Mutations in a nanobody against an Exiguobacterium DUF1128 protein

The nanobody (VHH) covered a mostly helical surface of its target, a DUF1128 domain-containing protein from Exiguobacterium, where a hydrophobic patch lay among several acidic side chains and a loop arginine. All structures and outcomes here came from a structure prediction model, and none was measured at the bench.

Target sequence: MTIEQMIEAILDKLNIINKGVIKAEQFDGTKNDDLKEIYEFVMMRESLSLAEVDAIVDELKSLKTV

Starting nanobody: QLQLQESGPGLVKPSETLSLTCTVSGGSLYLELFYWGWIRQPPGKGLEWIGHIDYDGNTDYEPSLENRVTISVDTSKNQFSLKLSSVTAADTAVYYCARLFLGPEIDHRGQGTLVTVSS

Co-folded model of the target and the binder:
């Protein structure tokens, strides 16, 4: 699964309309295992509160390498 | 895939220290979303939270246990550990390590290991 595919799936699951908030080109590949971990966690959730969505977005932002 | 595996002695003598290690594979101890905790189930009872450690190394323990419990992290081995001092028969339980989401929610749990306190 590519970085672009993981980011898109995460943002869709989080109901984030503004796709510009996190972009695949902001990651150079060194955080792929961490991104995959977050992807798997998010996809297994049945529901997420607004506070939980905010926390997940903040984690994704902290993983940016560019 | 994320896997958590408990390891350590299954038999501990009274007054000694119970020591367990959780090996984490397929996951990172550094993510801010997750805390790393220990829970136990005494025979015939429900689950009992022991404590957890967060990504910054801050610990939070069950008040009734806090003077006997230490949770620590070994980042070089991607492991975290439990030490419970001065054990009695009341500490006999199945012990689980767990990944907790934002503190209180168990996201993933190991298979558990029985620790018996007996002379």
């Amino acid at each position: 699964m590519t970085i672009e595919q993981m980011i898109e799936a995460i943002l869709d699951k989080l109901n984030i309309i503004n796709k510009g908030v996190i972009k695949a080109e902001q990651f150079d590949g060194t955080k792929n295992d961490d991104l995959k971990e977050i992807y798997e966690f998010v996809m297994m959730r049945e529901s997420l509160s607004l506070a939980e969505v905010d926390a997940i977005v903040d984690e994704l932002k902290s993983l940016k390498t560019v | 895939q994320l896997q958590l595996q408990e390891s350590g002695p299954g038999l501990v003598k009274p007054s000694e220290t119970l020591s367990l290690t959780c090996t984490v594979s397929g996951g990172s101890l550094y993510l801010e979303l997750f805390y790393w905790g220990w829970i136990r189930q005494p025979p015939g009872k429900g689950l009992e939270w022991i404590g957890h450690i967060d990504y910054d190394g801050n610990t939070d323990y069950e008040p009734s246990l806090e003077n006997r419990v230490t949770i620590s992290v070994d980042t070089s081995k991607n492991q975290f550990s439990l030490k419970l001092s001065s054990v009695t028969a009341a500490d006999t339980a199945v012990y689980y390590c767990a990944r907790l989401f934002l503190g209180p929610e168990i996201d993933h749990r190991g298979q558990g290991t029985l620790v018996t306190v007996s002379s």

Residues are numbered sequentially along each chain, not by an antibody scheme. The target's hydrophobic patch included Ile38, Phe41, Ala55 and Ile56, with Asp34, Glu37, Glu52, Glu59 and Arg45 nearby. In the starting nanobody, Ser28 and residues 30 to 34 of the CDR1 loop lay across the target from Asp34 and Glu37 to Phe41 and Glu59. From CDR3, Phe101, Leu102 and Asp107 added packing, while Arg99 and Glu105 formed salt bridges with target Glu37 and Arg45, respectively. Each variant was made from the incumbent, the best design up to that point, and compared with it.

1. Leu33Phe and Phe34Trp, both in CDR1, were together predicted to be deleterious. Leu33 had rested against target Ala55, Ile56 and Glu59, with a backbone hydrogen bond to Glu59, and Phe34 had lain against target Phe41. With both side chains enlarged, the model could not place the nanobody reliably. Crowding was a plausible cause, though neither mutation was tested alone. The starting design remained the incumbent.

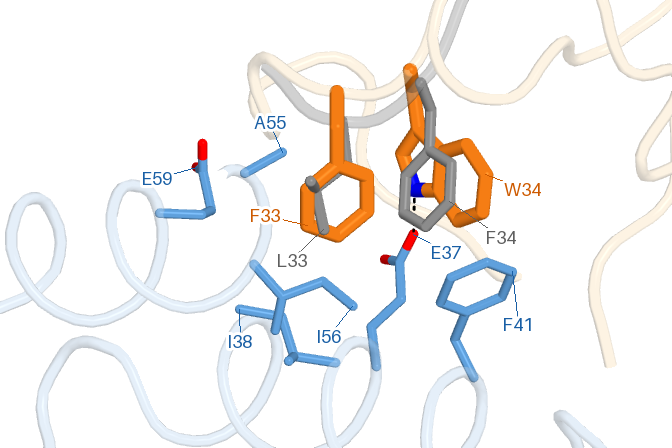
Leu33Phe and Phe34Trp near target Phe41, Ala55, Ile56 and Glu59, with old side chains in gray, new ones in orange and target residues in blue. These views use one predicted model apiece and draw its polar contacts as dashes; the text goes by what most predictions agree on, which may be fewer bonds.

2. Glu32Leu in CDR1 made the nanobody more likely to bind, by the model. Glu32 had touched target Glu59 and formed a backbone hydrogen bond with it, which put two negative charges close together. Leucine kept both the packing and the hydrogen bond without the charge, so the gain probably came from relieved repulsion. This variant became the incumbent.

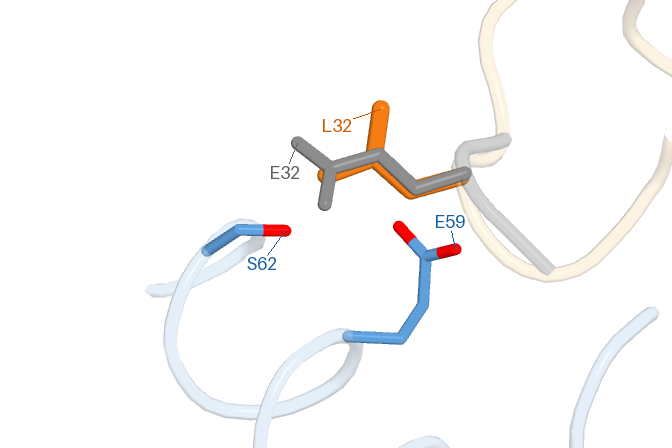
Glu32Leu beside target Glu59 and Ser62.

3. Tyr30Gly in CDR1 was predicted to be neutral. The tyrosine had leaned on target Asp34 and hydrogen-bonded to it, whereas glycine made no lasting contact. That interaction apparently added little, as can happen when water competes for a polar group. The incumbent kept Tyr30.

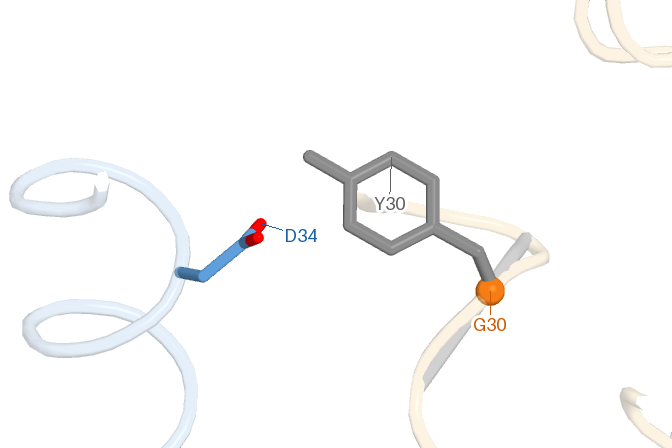
Tyr30Gly beside target Asp34.

4. The pairing of Leu33Ile in CDR1 with Tyr55His in CDR2 was predicted to be beneficial. Isoleucine retained the contacts with target Ala55 and Ile56 and the backbone hydrogen bond to Glu59, but exchanged packing against Glu59 for packing against Ile38 and Phe41. Elsewhere, nanobody Phe101 gained a contact with target Leu48. Nanobody position 55 had no consistent contact before or after. The beta-branched isoleucine may have fitted the hydrophobic patch better, although an indirect effect of His55 could not be excluded. Both mutations were carried forward.

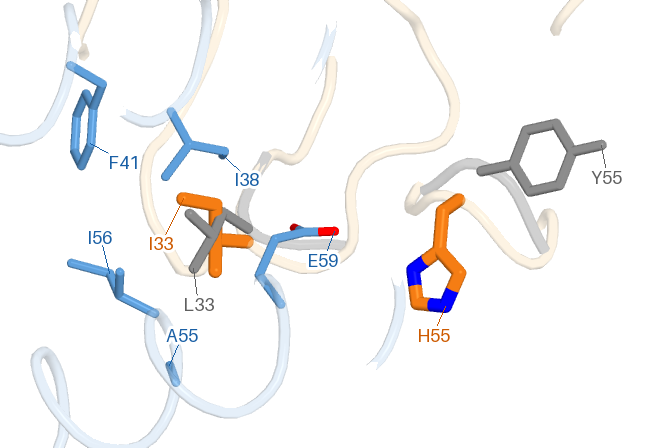
Leu33Ile and Tyr55His, with target Ile38, Phe41, Ala55, Ile56 and Glu59.

5. With Ile33Arg and Phe34Asn in CDR1, the nanobody was far less likely to bind, by the model. Ile33 had covered target Ile38, Phe41, Ala55 and Ile56, and Phe34 had also met Phe41. No dependable pose emerged for the variant. Although arginine might seem suited to an acidic target, these two positions faced its hydrophobic part, where a charged and a polar side chain would probably lose water without finding good partners.

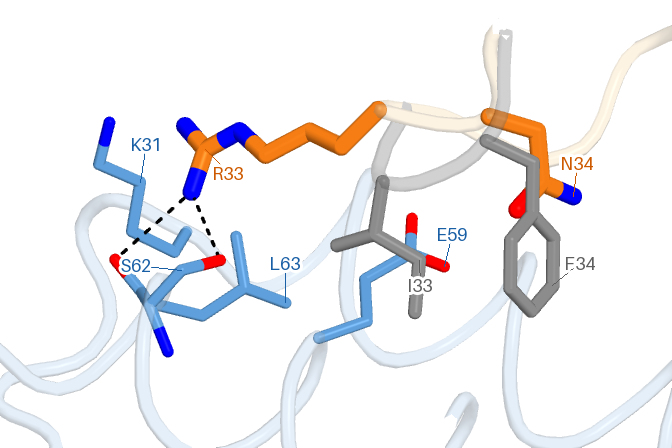
Ile33Arg and Phe34Asn, with the old binder laid onto the new pose near target Lys31, Glu59, Ser62 and Leu63.

6. Tyr30Lys in CDR1 left the nanobody about as likely to bind as the incumbent, by the model. The tyrosine's hydrogen bond and packing with target Asp34 were lost, and lysine formed no persistent contact despite its complementary charge. As with glycine, this suggested that position 30 contributed little. The mutation was not kept.

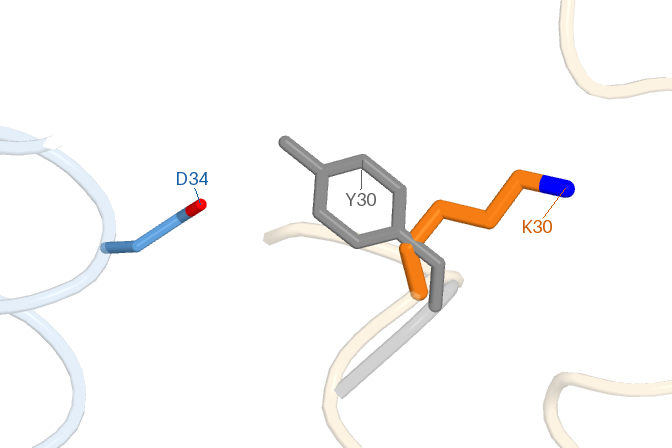
Tyr30Lys beside target Asp34.

7. Leu32Tyr in CDR1 and Phe101Tyr in CDR3 were predicted to be strongly deleterious as a pair. Leu32 had packed against target Glu59 and held it by a backbone hydrogen bond, while Phe101 had sat among target Phe41, Arg45, Leu48 and Glu52. The variant's placement was too uncertain to assign new contacts. A hydroxyl at position 101 may have been hard to accommodate, but the larger ring at 32 could also have been responsible.

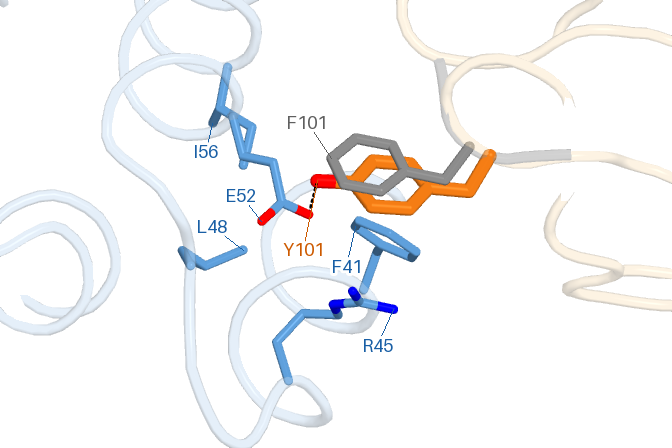
Phe101Tyr among target Phe41, Arg45, Leu48, Glu52 and Ile56.

8. On its own, Phe101Val in CDR3 made binding far less likely, by the model. The phenyl ring had reached target Phe41, Arg45, Leu48 and Glu52, and with valine the model found no convincing complex. Valine is hydrophobic but short and not aromatic, so the position seemed to need the ring's reach or flat face.

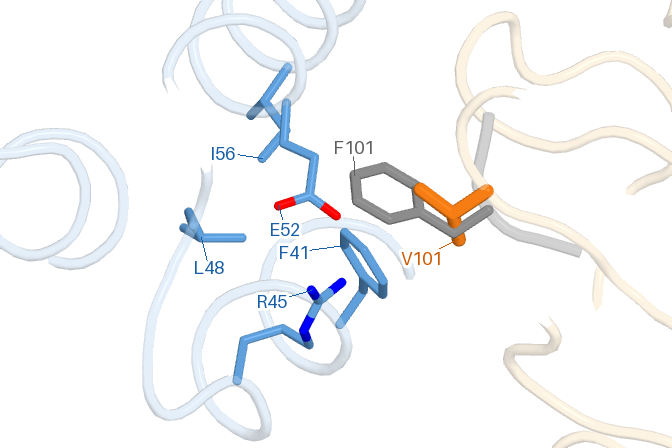
Phe101Val among target Phe41, Arg45, Leu48, Glu52 and Ile56.

9. For Phe101Tyr with Asp107Trp, both in CDR3, the prediction was strongly deleterious. Both original residues had touched target Phe41, and Phe101 had also met Arg45, Leu48 and Glu52. The variant had no reliable binding mode. Two larger side chains may have overfilled the space around Phe41, but their separate effects were unknown.

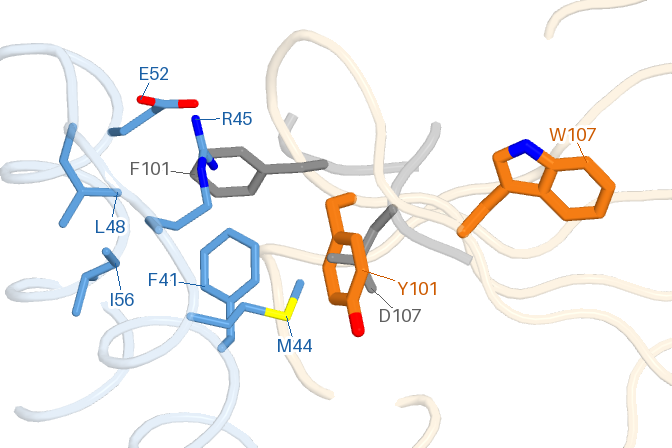
Phe101Tyr and Asp107Trp near target Phe41, Met44, Arg45, Leu48 and Glu52.

10. The CDR3 variant carrying Glu105Asp and Asp107Trp was far less likely to bind, by the model. Glu105 had formed a salt bridge with target Arg45 while lying near the like-charged Glu52, and Asp107 had rested on target Phe41. The new pose could not be trusted. The shorter aspartate may have fallen short of Arg45, or the tryptophan, shared with variant 9, may have been too bulky.

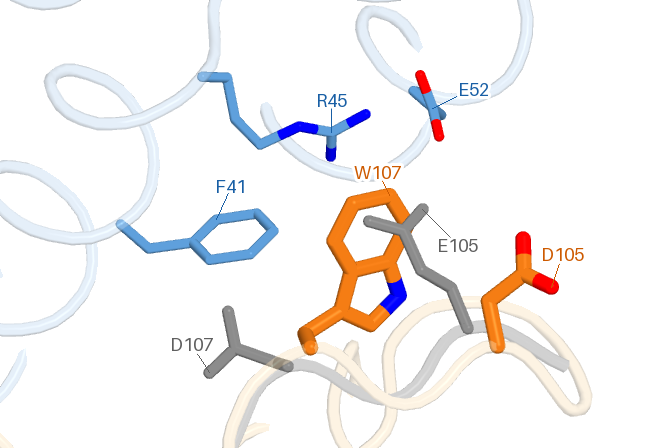
Glu105Asp and Asp107Trp near target Phe41, Arg45 and Glu52.

11. Phe34Tyr in CDR1, combined with Phe101Tyr in CDR3, was predicted to be highly deleterious. Both phenylalanines had packed against target Phe41, and adding a hydroxyl to each left the model unable to settle on a complex. Burying a hydroxyl without a hydrogen-bond partner is costly, which could explain the loss. Variants 7, 9 and 11 all cast suspicion on Phe101Tyr, but each carried a second mutation.

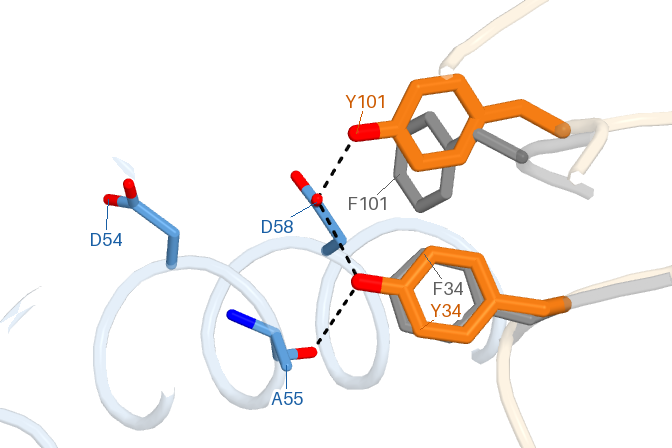
Phe34Tyr and Phe101Tyr, with the old binder laid onto the new pose near target Asp54, Ala55 and Asp58.

12. Gly27Asn in CDR1 and Arg99Leu in CDR3 made the nanobody much less likely to bind, by the model. Gly27 had only grazed target Glu37, whereas Arg99 had formed a salt bridge with it. The variant yielded no credible pose. Leucine could not supply that charge pairing, and asparagine may have disturbed a loop shape that relied on glycine, so either might have mattered.

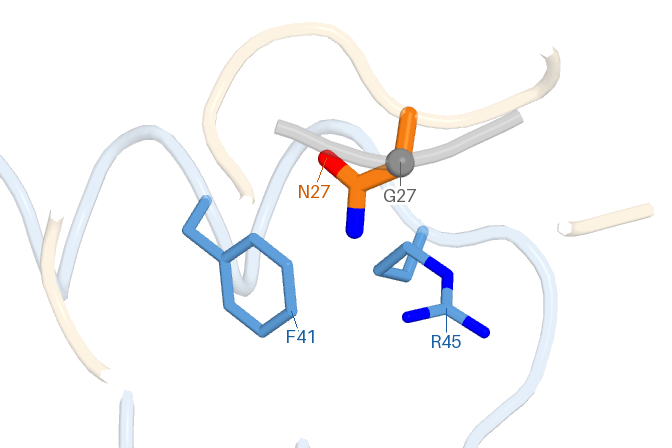
Gly27Asn, with the old binder laid onto the new pose near target Phe41 and Arg45.

13. Tyr30Gly and Leu31His, both in CDR1, were together predicted to be strongly beneficial. Leu31 had packed against target Asp34, Glu37 and Glu59. Histidine kept those contacts, reached Ile38, and hydrogen-bonded to both Glu37 and Glu59, while glycine gave up the tyrosine's hold on Asp34. Nanobody Leu32 also gained a contact with target Ser62. Against this, Ile33 lost target Ile38, Phe101 lost target Leu48, and Arg99 lost its salt bridge to target Glu37. A ring able to donate hydrogen bonds plausibly suited this acidic spot better than leucine. Tyr30Gly had been neutral in an earlier incumbent, which fitted that reading, but Leu31His was not tested alone and may have depended on the neighbouring glycine. Both mutations entered the incumbent.

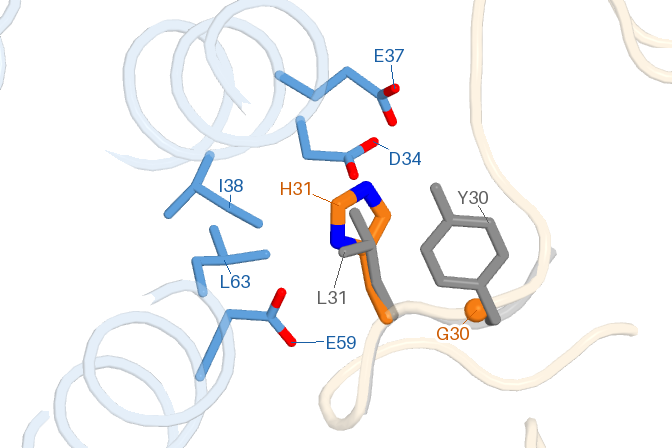
Tyr30Gly and Leu31His near target Asp34, Glu37, Ile38 and Glu59.

14. His31Leu and Leu32Glu, which restored two starting residues in CDR1, made binding far less likely, by the model. Leucine still touched target Asp34, Glu37, Ile38 and Glu59, but lacked the histidine's hydrogen bonds. Glu32 kept the backbone hydrogen bond to target Glu59, lost the contact with Ser62, and again pressed a negative charge close to Glu59. The salt bridge from nanobody Arg99 to target Glu37 returned without making up the difference. Lost hydrogen bonds and renewed repulsion probably both counted, in keeping with variants 2 and 13.

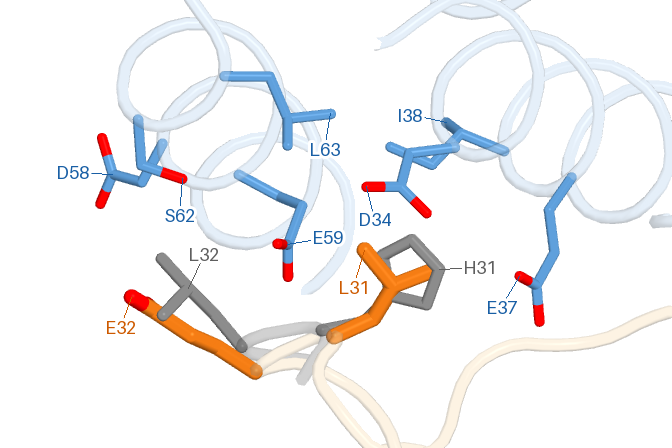
His31Leu and Leu32Glu near target Asp34, Glu37, Ile38, Glu59 and Ser62.

15. Gly27Asp in CDR1 with Asp107Glu in CDR3 was predicted to be strongly deleterious. Gly27 had brushed target Glu37 and Asp107 had lain against target Phe41, but the variant could not be positioned with confidence. Aspartate may have been repelled by Glu37, or any side chain at 27 may have strained the loop, which would also fit variant 12. The longer glutamate at 107 was another possible cause.

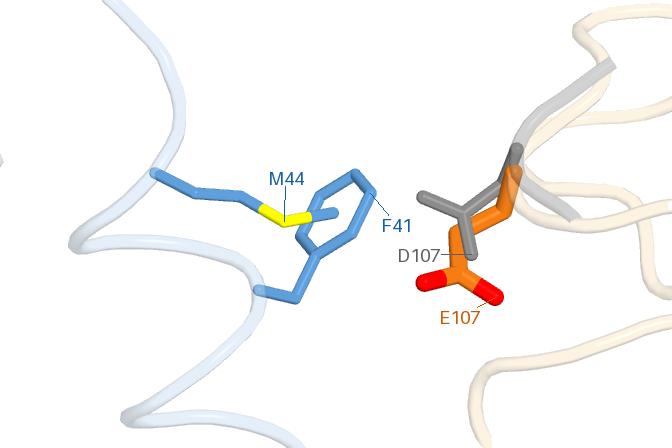
Asp107Glu beside target Phe41 and Met44.

16. With His31Asn and Leu32His in CDR1, the nanobody was much less likely to bind, by the model. His31 had bridged target Glu37 and Glu59 while packing against Asp34 and Ile38, and Leu32 had contacted target Glu59 and Ser62. No well-defined complex remained. Asparagine can donate hydrogen bonds but may have lacked the ring's span and packing surface; its effect could not be separated from that of histidine at 32.

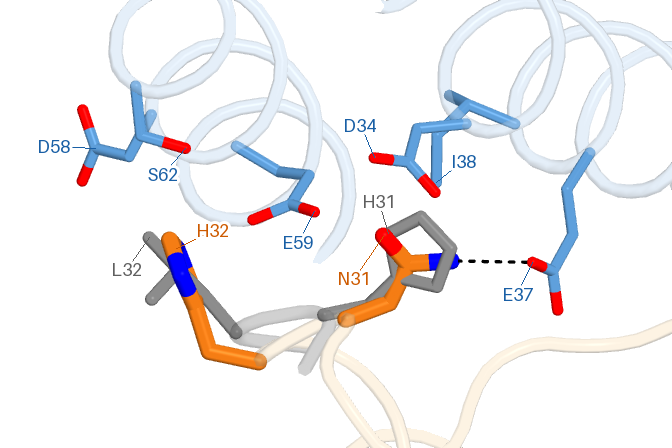
His31Asn and Leu32His near target Asp34, Glu37, Ile38, Glu59 and Ser62.

The best design overall was variant 13, which differed from the start by Tyr30Gly, Leu31His, Glu32Leu, Leu33Ile and Tyr55His. It was far more likely to bind than the starting nanobody, by the model, although confidence in its predicted interface was only moderate.

Final nanobody: QLQLQESGPGLVKPSETLSLTCTVSGGSLGHLIFYWGWIRQPPGKGLEWIGHIDHDGNTDYEPSLENRVTISVDTSKNQFSLKLSSVTAADTAVYYCARLFLGPEIDHRGQGTLVTVSS

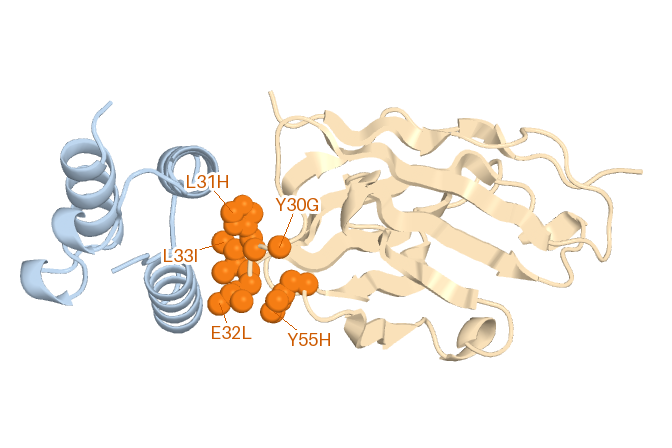
The whole final complex, with the target in pale blue, the nanobody in pale orange and the side chains that differ from the start as orange spheres.

Against this target, the predictions favored a binder that met the hydrophobic patch with closely fitting nonpolar side chains and the surrounding acids with hydrogen-bond donors. In CDR1, that meant histidine at 31 between target Glu37 and Glu59, an uncharged leucine at 32 beside Glu59, isoleucine at 33 over Phe41, Ala55 and Ile56, and phenylalanine at 34 against Phe41. In CDR3, it meant phenylalanine at 101, with the best design also retaining Leu102 on target Glu52 and Ala55, Glu105 paired with target Arg45, and Asp107 on target Phe41. The evidence was most direct at 32 and 101, where single mutations changed the outcome. Position 30 tolerated glycine and lysine, and the Arg99 salt bridge was absent from the best design, though replacing that arginine was never shown to be harmless.

The predictions disfavored a negative charge at 32 and shrinking Phe101 to valine. On the less direct evidence of paired mutations, they also argued against larger or polar residues at 33 and 34, tyrosine at 101, larger residues at 107, and replacement of Gly27 or His31.